# Editing a nanobody against a frog galectin

A lone tryptophan, the only one in the target's sequence, offers its broad ring at the site where this nanobody sits. The target is a galectin-4-like protein from the frog Dendropsophus ebraccatus, possibly a single domain of it.

Target sequence: MTAYAPPEPYQAIFKANFAERQKVYIRGTIPESSHGFAVNLINSNTSDVYLHINPNFKRRTVVRNTLQDGKWGQEELDTPFMPFQCGKEFTMEIKNKGDALFVYVNGKILFIFVHRLPFKDIDVLEVTGNCKCTCVQF

Starting nanobody: QVQLQESGGGLVQAGGSLRLSCAASGSSFDFFRMGWYRQAPGKQREFVAISGVVFGNVAGSVKGRFTISRDNAKNTVYLQMNSLEPEDTAVYYCNVISIRSSYWGQGTQVTVSA

Co-folded model of the target and the binder:
Amino acid sequence: MTAYAPPEPYQAIFKANFAERQKVYIRGTIPESSHGFAVNLINSNTSDVYLHINPNFKRRTVVRNTLQDGKWGQEELDTPFMPFQCGKEFTMEIKNKGDALFVYVNGKILFIFVHRLPFKDIDVLEVTGNCKCTCVQF
Amino acid sequence: QVQLQESGGGLVQAGGSLRLSCAASGSSFDFFRMGWYRQAPGKQREFVAISGVVFGNVAGSVKGRFTISRDNAKNTVYLQMNSLEPEDTAVYYCNVISIRSSYWGQGTQVTVSA
């Protein structure tokens, strides 16, 4: 599926869930005054967030976490660089490699997120916060 | 420092309706999600409904019968429960989630008699 200039905030459903060997591609722009945004992979049946990716400019970090049964898990913060800048465009690619999600930003690996929850239940992609998506493919 | 005030529980006959409310107050809140979970005796807590920034949903078991809504001016989330069945009997917990923290109410009992 490909969406150009999708609605804001953006939400989409994976027809066959987010299976092994599948990927998501996002191109977006960040406003000059952004405080951050989030990309979420969600189980719509439970509302759990299997991966929350939060580029957070106030904290100067890219936060990764899960939200399960109404509770945040342990934050993961380490990345080799901070690729997101206010006023700039970015690309993000999320690849499900079975044991983990591999996340690339601007063509470079930013982090690997080992699945904490069964990825077969992921059926919703959400992009929210201060980010304007220009293209989404999956 | 978020305080939650739940209300609206009680006893109702099957087929009846109840409306639960949960008002959030406190010094620093930026709500990612507000919603409801429930726990029946001897069962695990389960998702009922959530109202978020973009994503909102109700559990499949209550779809068409329960509706979630939110009054942002009052920082209040509502659960309208229609066509109640005895199997809806549970303690209903308000859950309010900021971007970094989660908060739970003390719970309100809903009892649906045959």

All structures here are computer predictions, and each outcome is calculated from the modelled interface, not measured. Residues are numbered sequentially along each chain, not by an antibody scheme. Each step edits the incumbent, the best design so far.

1. What do F32→Y in CDR1 and S101→I in CDR3 do together? Binder F32 rests against the target's tryptophan, W72, which binder S101 only grazes. The pair is predicted to weaken binding greatly, and the starting design stays. The model finds no reliable placement for the variant, so neither the added hydroxyl nor the bulkier isoleucine can be singled out.

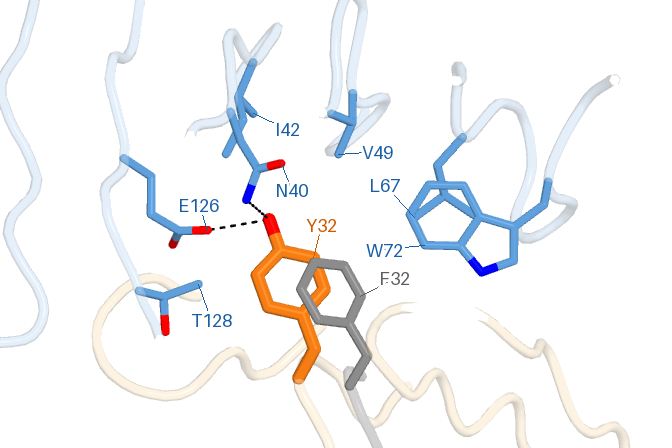
F32→Y near target W72, E126 and T128, with the old side chain gray, the new one orange and target residues blue. These views use one predicted model apiece and draw its polar contacts as dashes; the text counts only contacts that most of the models share.

2. What happens when G52→F adds a ring to CDR2? The glycine has no lasting contact with the target. Computed binding goes up, and this design becomes the incumbent. F52 lies against target Q11, I42, S44 and V124, and the nanobody shifts: its F32 leaves target W72 for P9 and T128, and forms a backbone hydrogen bond to Q11. Covering the nonpolar I42 and V124 probably favors this new position.

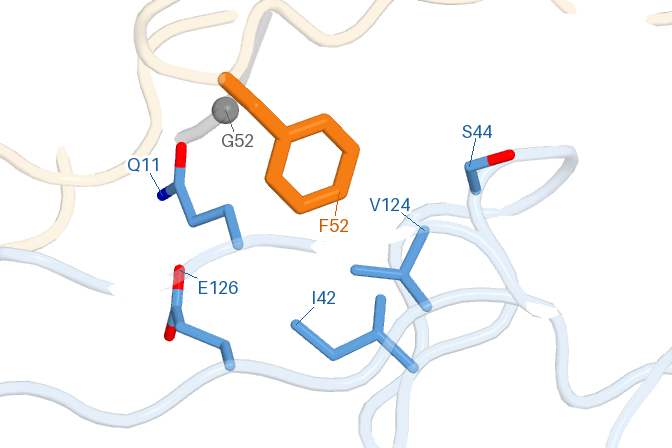
G52→F with target Q11, I42, S44 and V124, the old binder laid onto the new pose.

3. How does F52→P fare? The incumbent's phenylalanine covers target Q11, I42, S44 and V124. The proline variant is expected to be a much weaker binder and is dropped. Proline only brushes Q11, the nanobody moves, and binder F32 loses its hold on target P9 and Q11. Proline's small ring probably cannot span the patch, and it may also distort the loop.

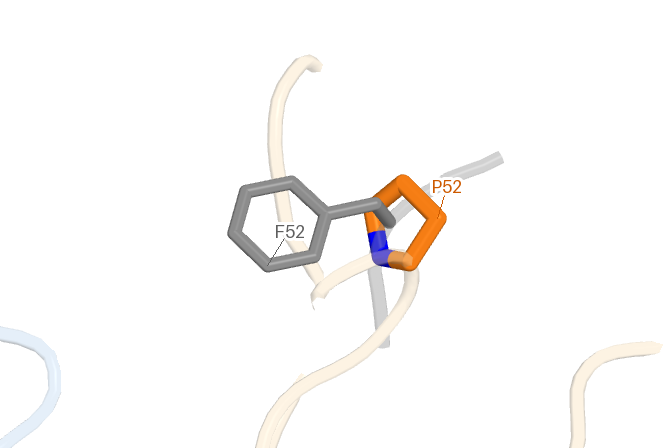
F52→P, the old binder laid onto the new pose, with no target residue near enough to draw.

4. What does F32→Y do alone? Binder F32 now touches target P9 and T128, with its backbone bonded to Q11. The edit is predicted to be harmless but no real gain, so F32 stays. Tyrosine keeps those contacts and adds a hydrogen bond to the backbone of target G129, which may only repay the cost of taking its hydroxyl out of water. Step 1 began from a different pose, so this does not prove S101→I was at fault there.

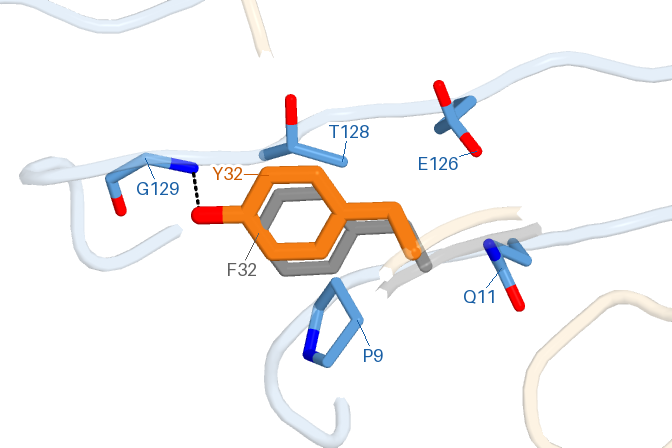
F32→Y beside target P9, Q11, T128 and G129.

5. What follows from F52→W? The phenylalanine sits among target Q11, I42, S44 and V124. Computed binding goes down sharply, and F52 is retained. The tryptophan variant has no dependable pose to inspect, but its double ring is plausibly too large for the space.

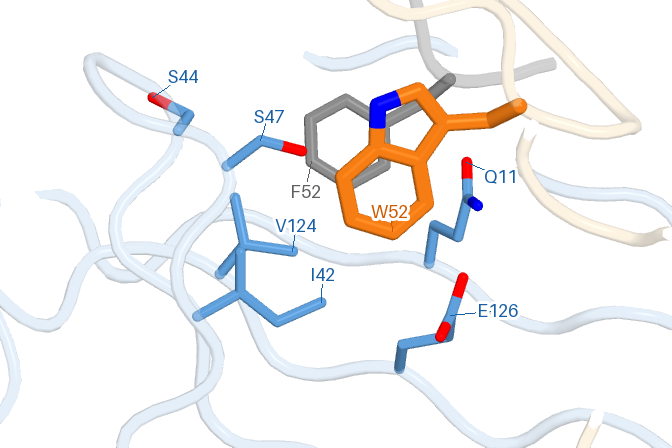
F52→W among target Q11, I42, S44 and V124.

6. Does R33→K, which keeps the positive charge, make a difference? This CDR1 arginine leans on target I42 and forms a salt bridge with E126. By the model, the lysine variant is far less likely to bind, and it is set aside. No convincing complex emerges. Charge alone seems insufficient, perhaps because the bridge needs arginine's longer reach and flat, forked tip.

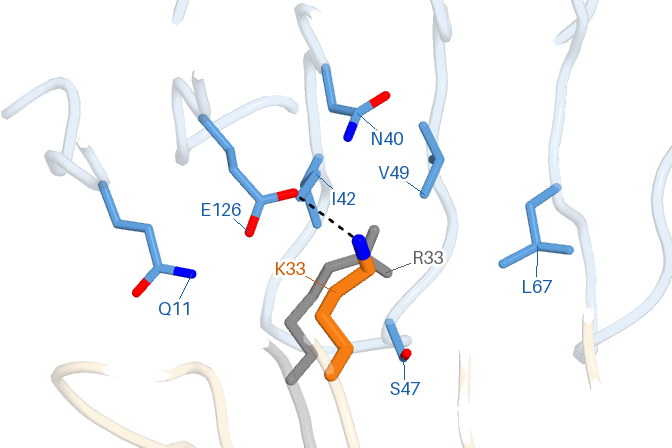
R33→K near target N40, I42 and E126.

7. What comes of pairing F32→L with V54→E in CDR2? Binder F32 contacts target P9, Q11 and T128, while binder V54 just skims Q11. The combination is predicted to be very harmful, and the incumbent holds. The variant's position is uncertain. Leucine loses the flat ring, and glutamate may bring a negative charge too near target E126, but the two effects cannot be separated.

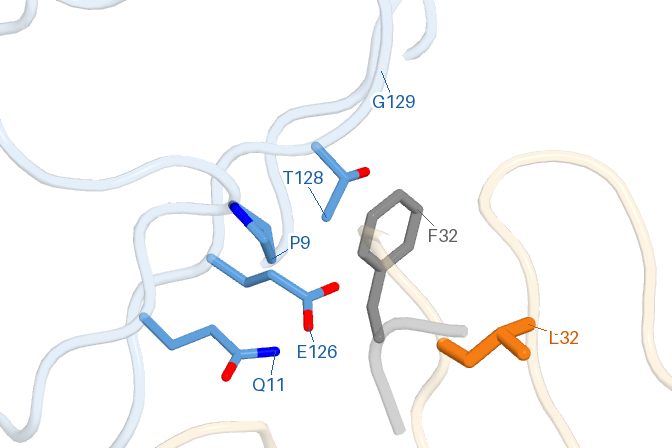
F32→L with target P9, Q11 and T128, the variant laid onto the earlier pose.

8. How do the CDR2 edits F55→H and A59→S play out? Binder F55 lies on target Q11, I13 and V124, and binder A59 scarcely reaches target N45. Together they are predicted to weaken binding severely, and neither is kept. The model cannot place the variant with confidence. A more polar histidine may suit I13 and V124 poorly, though the serine could also contribute.

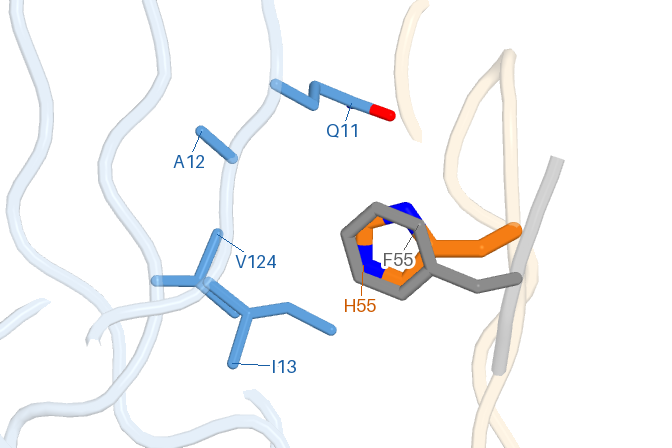
F55→H beside target Q11, A12, I13 and V124.

9. What about F52→N? The ring meets both polar target residues, Q11 and S44, and nonpolar ones, I42 and V124. Computed binding falls steeply, so the incumbent is unchanged. No trustworthy pose remains. An amide could in principle bond to the polar pair, but it is probably a poor cover for the nonpolar pair.

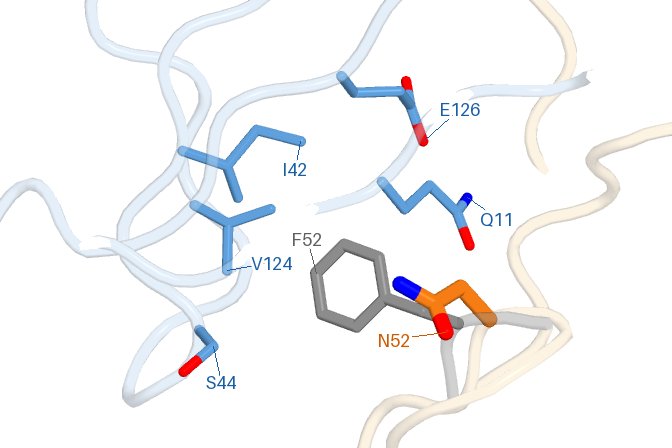
F52→N with target Q11, I42, S44 and V124, the variant laid onto the earlier pose.

10. What is the effect of A59→F? The alanine makes only glancing contact with target N45. This variant is expected to be a far weaker binder, and A59 stays. With no settled complex, contacts do not explain the loss. A large ring might crowd the target loop around N45 or disturb CDR2 itself.

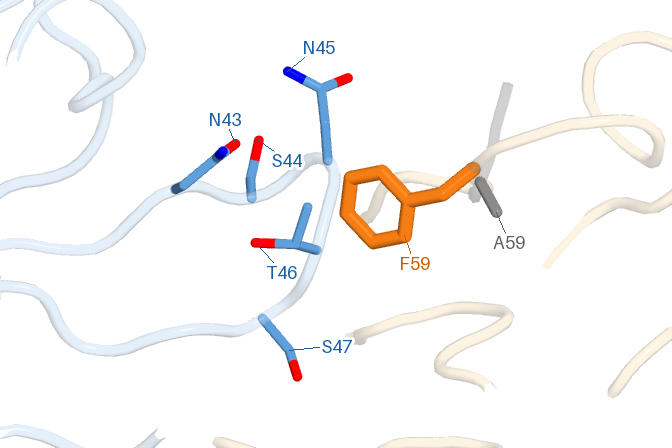
A59→F by target S44, N45 and T46, the variant laid onto the earlier pose.

11. Where do I50→T in CDR2 and I99→E in CDR3 lead? Binder I50 presses on target S44 and S47, and binder I99 on target F37 and A38. The model makes this design much less likely to bind, and it is discarded. The nanobody shifts, with T50 hydrogen bonding to target S47 and E99 to target N56, while binder F32 loses target P9, Q11 and T128. The new polar bonds apparently do not make up for the lost packing, though either edit could drive the move.

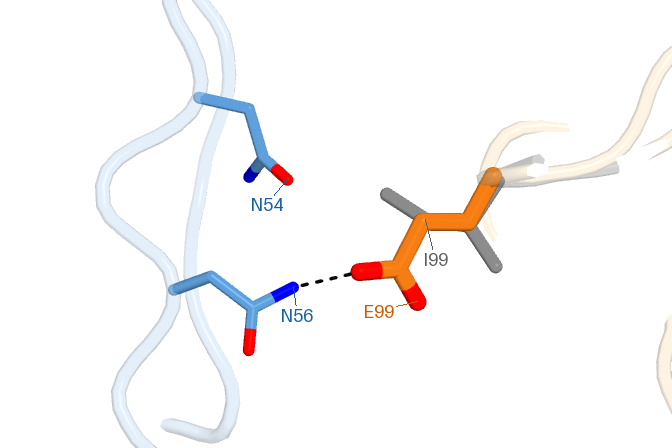
I99→E with target N54 and N56, the old binder laid onto the new pose.

12. How does the nonpolar swap F52→V turn out? The ring being replaced spans target Q11, I42, S44 and V124. The edit is predicted to be strongly harmful, leaving F52 in place. The variant finds no clear position. Valine is probably too short for the patch, and since even glycine allows a pose, its branching near the backbone may also hinder the loop.

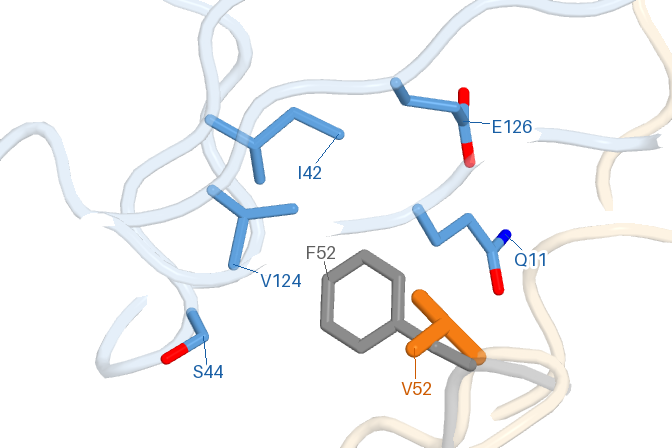
F52→V with target Q11, I42, S44 and V124, the variant laid onto the earlier pose.

13. What do V53→T in CDR2 and I99→F do together? Binder V53 touches target P9 and Q11, bonding to Q11 through its backbone, and binder I99 touches target F37 and A38. The pair is predicted to strengthen binding, and both edits enter the incumbent. T53 keeps the backbone bond and adds a side-chain hydrogen bond to Q11. F99 spreads over target G36, F37, A38, T128 and G129, where the glycines likely let a flat ring approach the backbone. Either edit, or both, could account for the gain.

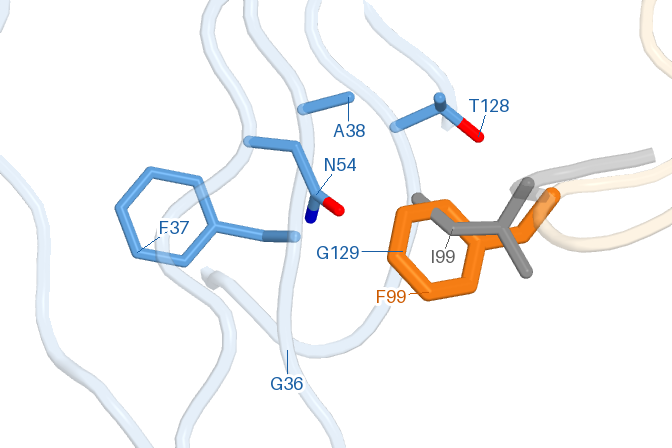
I99→F with target G36, F37, A38, T128 and G129.

14. What results from R33→A with V54→T? Binder R33 contacts target I42 and pairs with E126, whereas binder V54 has no regular partner. Computed binding drops a long way, and both edits are left behind. No reliable pose is found. Losing the arginine is the likelier cause, since replacing it alone in step 6 is also very damaging.

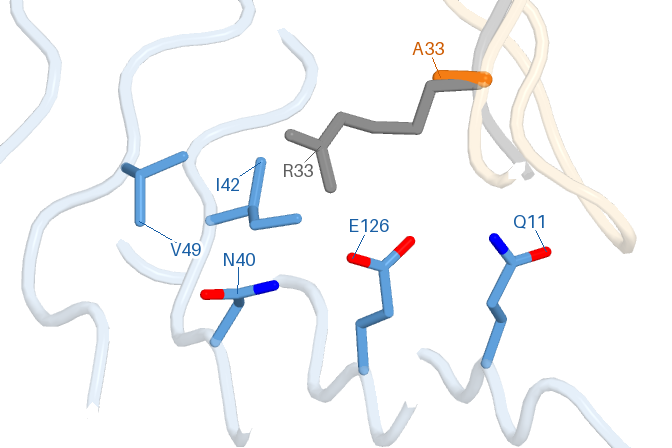
R33→A with target N40, I42 and E126, the variant laid onto the earlier pose.

15. How does the design respond to F32→R? The ring lies against target P9, E126 and T128, with the backbone bonded to Q11. The variant is expected to be a weaker binder, so F32 remains. Arginine keeps P9, T128 and the backbone bond and adds a hydrogen bond to T128, but forms no salt bridge with E126. A rigid ring probably covers this surface at less cost than a flexible, charged chain.

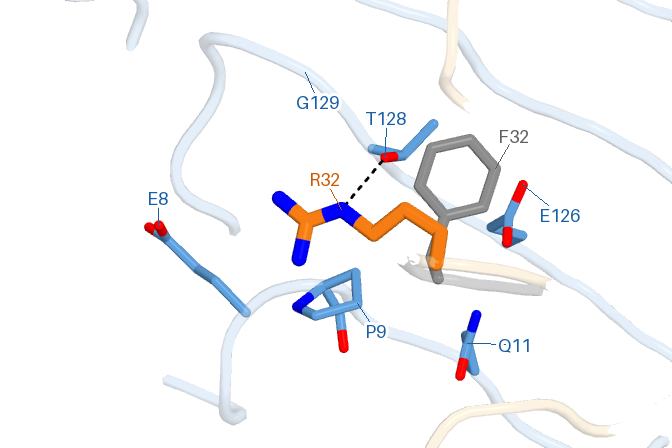
F32→R near target P9, Q11, E126 and T128.

16. What does R100→T change in CDR3? The arginine rests on target H35 and hydrogen bonds to its backbone. By the model, the variant is more likely to bind, and it takes over as incumbent. Threonine makes only faint contact with target H52, N54 and W72, and binder F32 loses its contact with target E126. The contacts do not explain the gain, though a long, charged side chain may be costly to accommodate here.

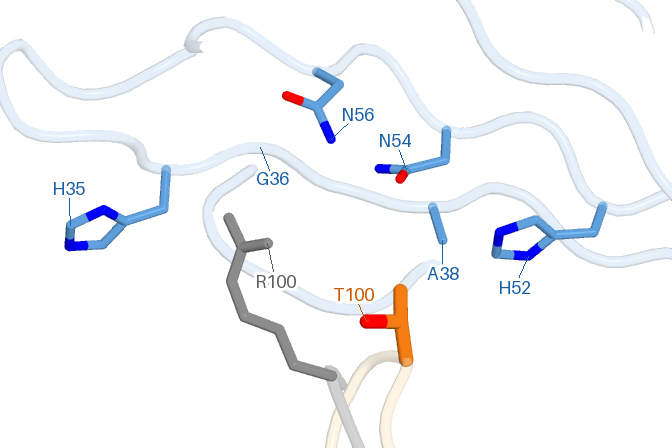
R100→T near target H35, H52 and N54.

17. What happens with V54→T and, in CDR3, I97→V? Neither original residue contacts the target consistently. Computed binding is about the same, and the incumbent stays. T54 just reaches target Q11, and V97 still has no steady partner, so these modest edits probably have little to disturb. This further points to R33→A as the cause in step 14.

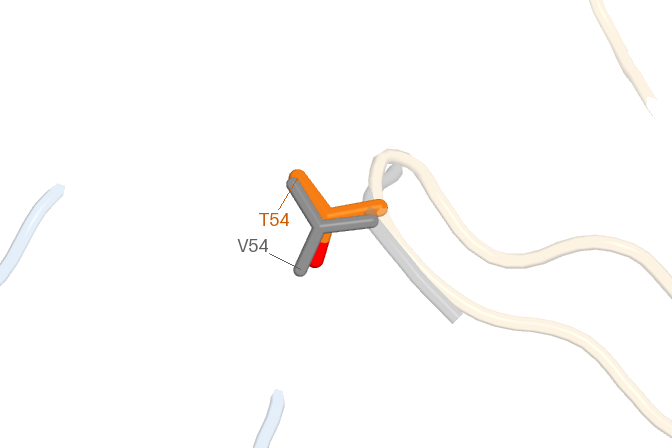
V54→T, with no target residue near enough to draw.

18. What does F99→E do? The ring covers target G36, F37, A38, T128 and G129. The edit is predicted to weaken binding and is not kept. Glutamate retains only the contact with G129. This largely uncharged patch seems to prefer a broad nonpolar side chain, which agrees with steps 11 and 13.

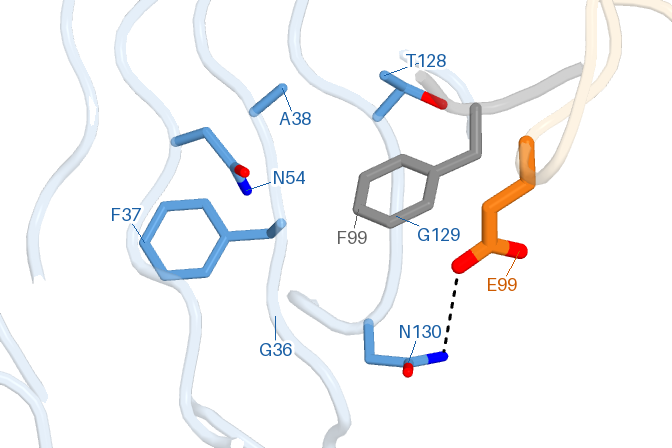
F99→E with target G36, F37, A38, T128 and G129.

The best design overall comes from step 16 and carries G52→F, V53→T, I99→F and R100→T. It is expected to be a much stronger binder than the start, and its interface is modelled with confidence.

Final nanobody: QVQLQESGGGLVQAGGSLRLSCAASGSSFDFFRMGWYRQAPGKQREFVAISFTVFGNVAGSVKGRFTISRDNAKNTVYLQMNSLEPEDTAVYYCNVISFTSSYWGQGTQVTVSA

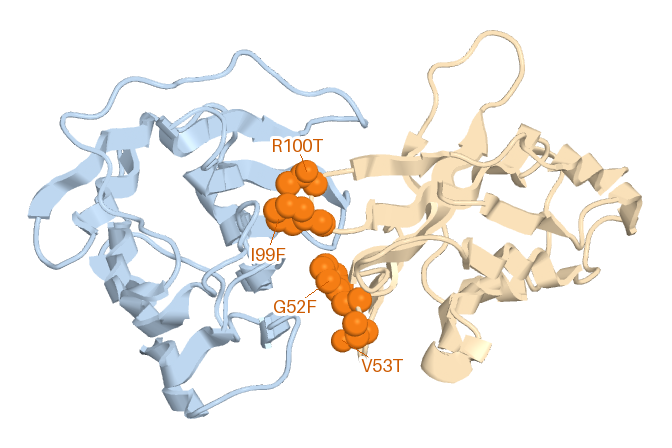
The whole final complex, with the target pale blue, the binder pale orange and side chains that differ from the start as orange spheres.

The predictions favor a binder that lays aromatic rings across the target's strands, with little reliance on target W72. Binder position 52 wants phenylalanine over target I42 and V124, and glycine, proline, valine, asparagine and tryptophan all do worse. Position 32 takes phenylalanine or tyrosine against target P9 and T128, while phenylalanine at 99 suits the patch around target G36 and G129. Binder F55 covers target I13 and V124, and binder I50 meets target S44 and S47, although neither is edited alone.

Among polar contacts, the predictions favor arginine at binder position 33, paired with target E126, and lysine is no substitute. The final model also has binder T53 bonded to target Q11, and binder Y37, F47 and N57 holding the target stretch from S44 to S47, though their separate worth is untested. Threonine is preferred to arginine at binder position 100, and 54 and 97 tolerate the conservative edits tried together. By the model, the things to avoid are arginine at 32, glutamate at 99, a bulky ring at 59, and giving up F52 or R33.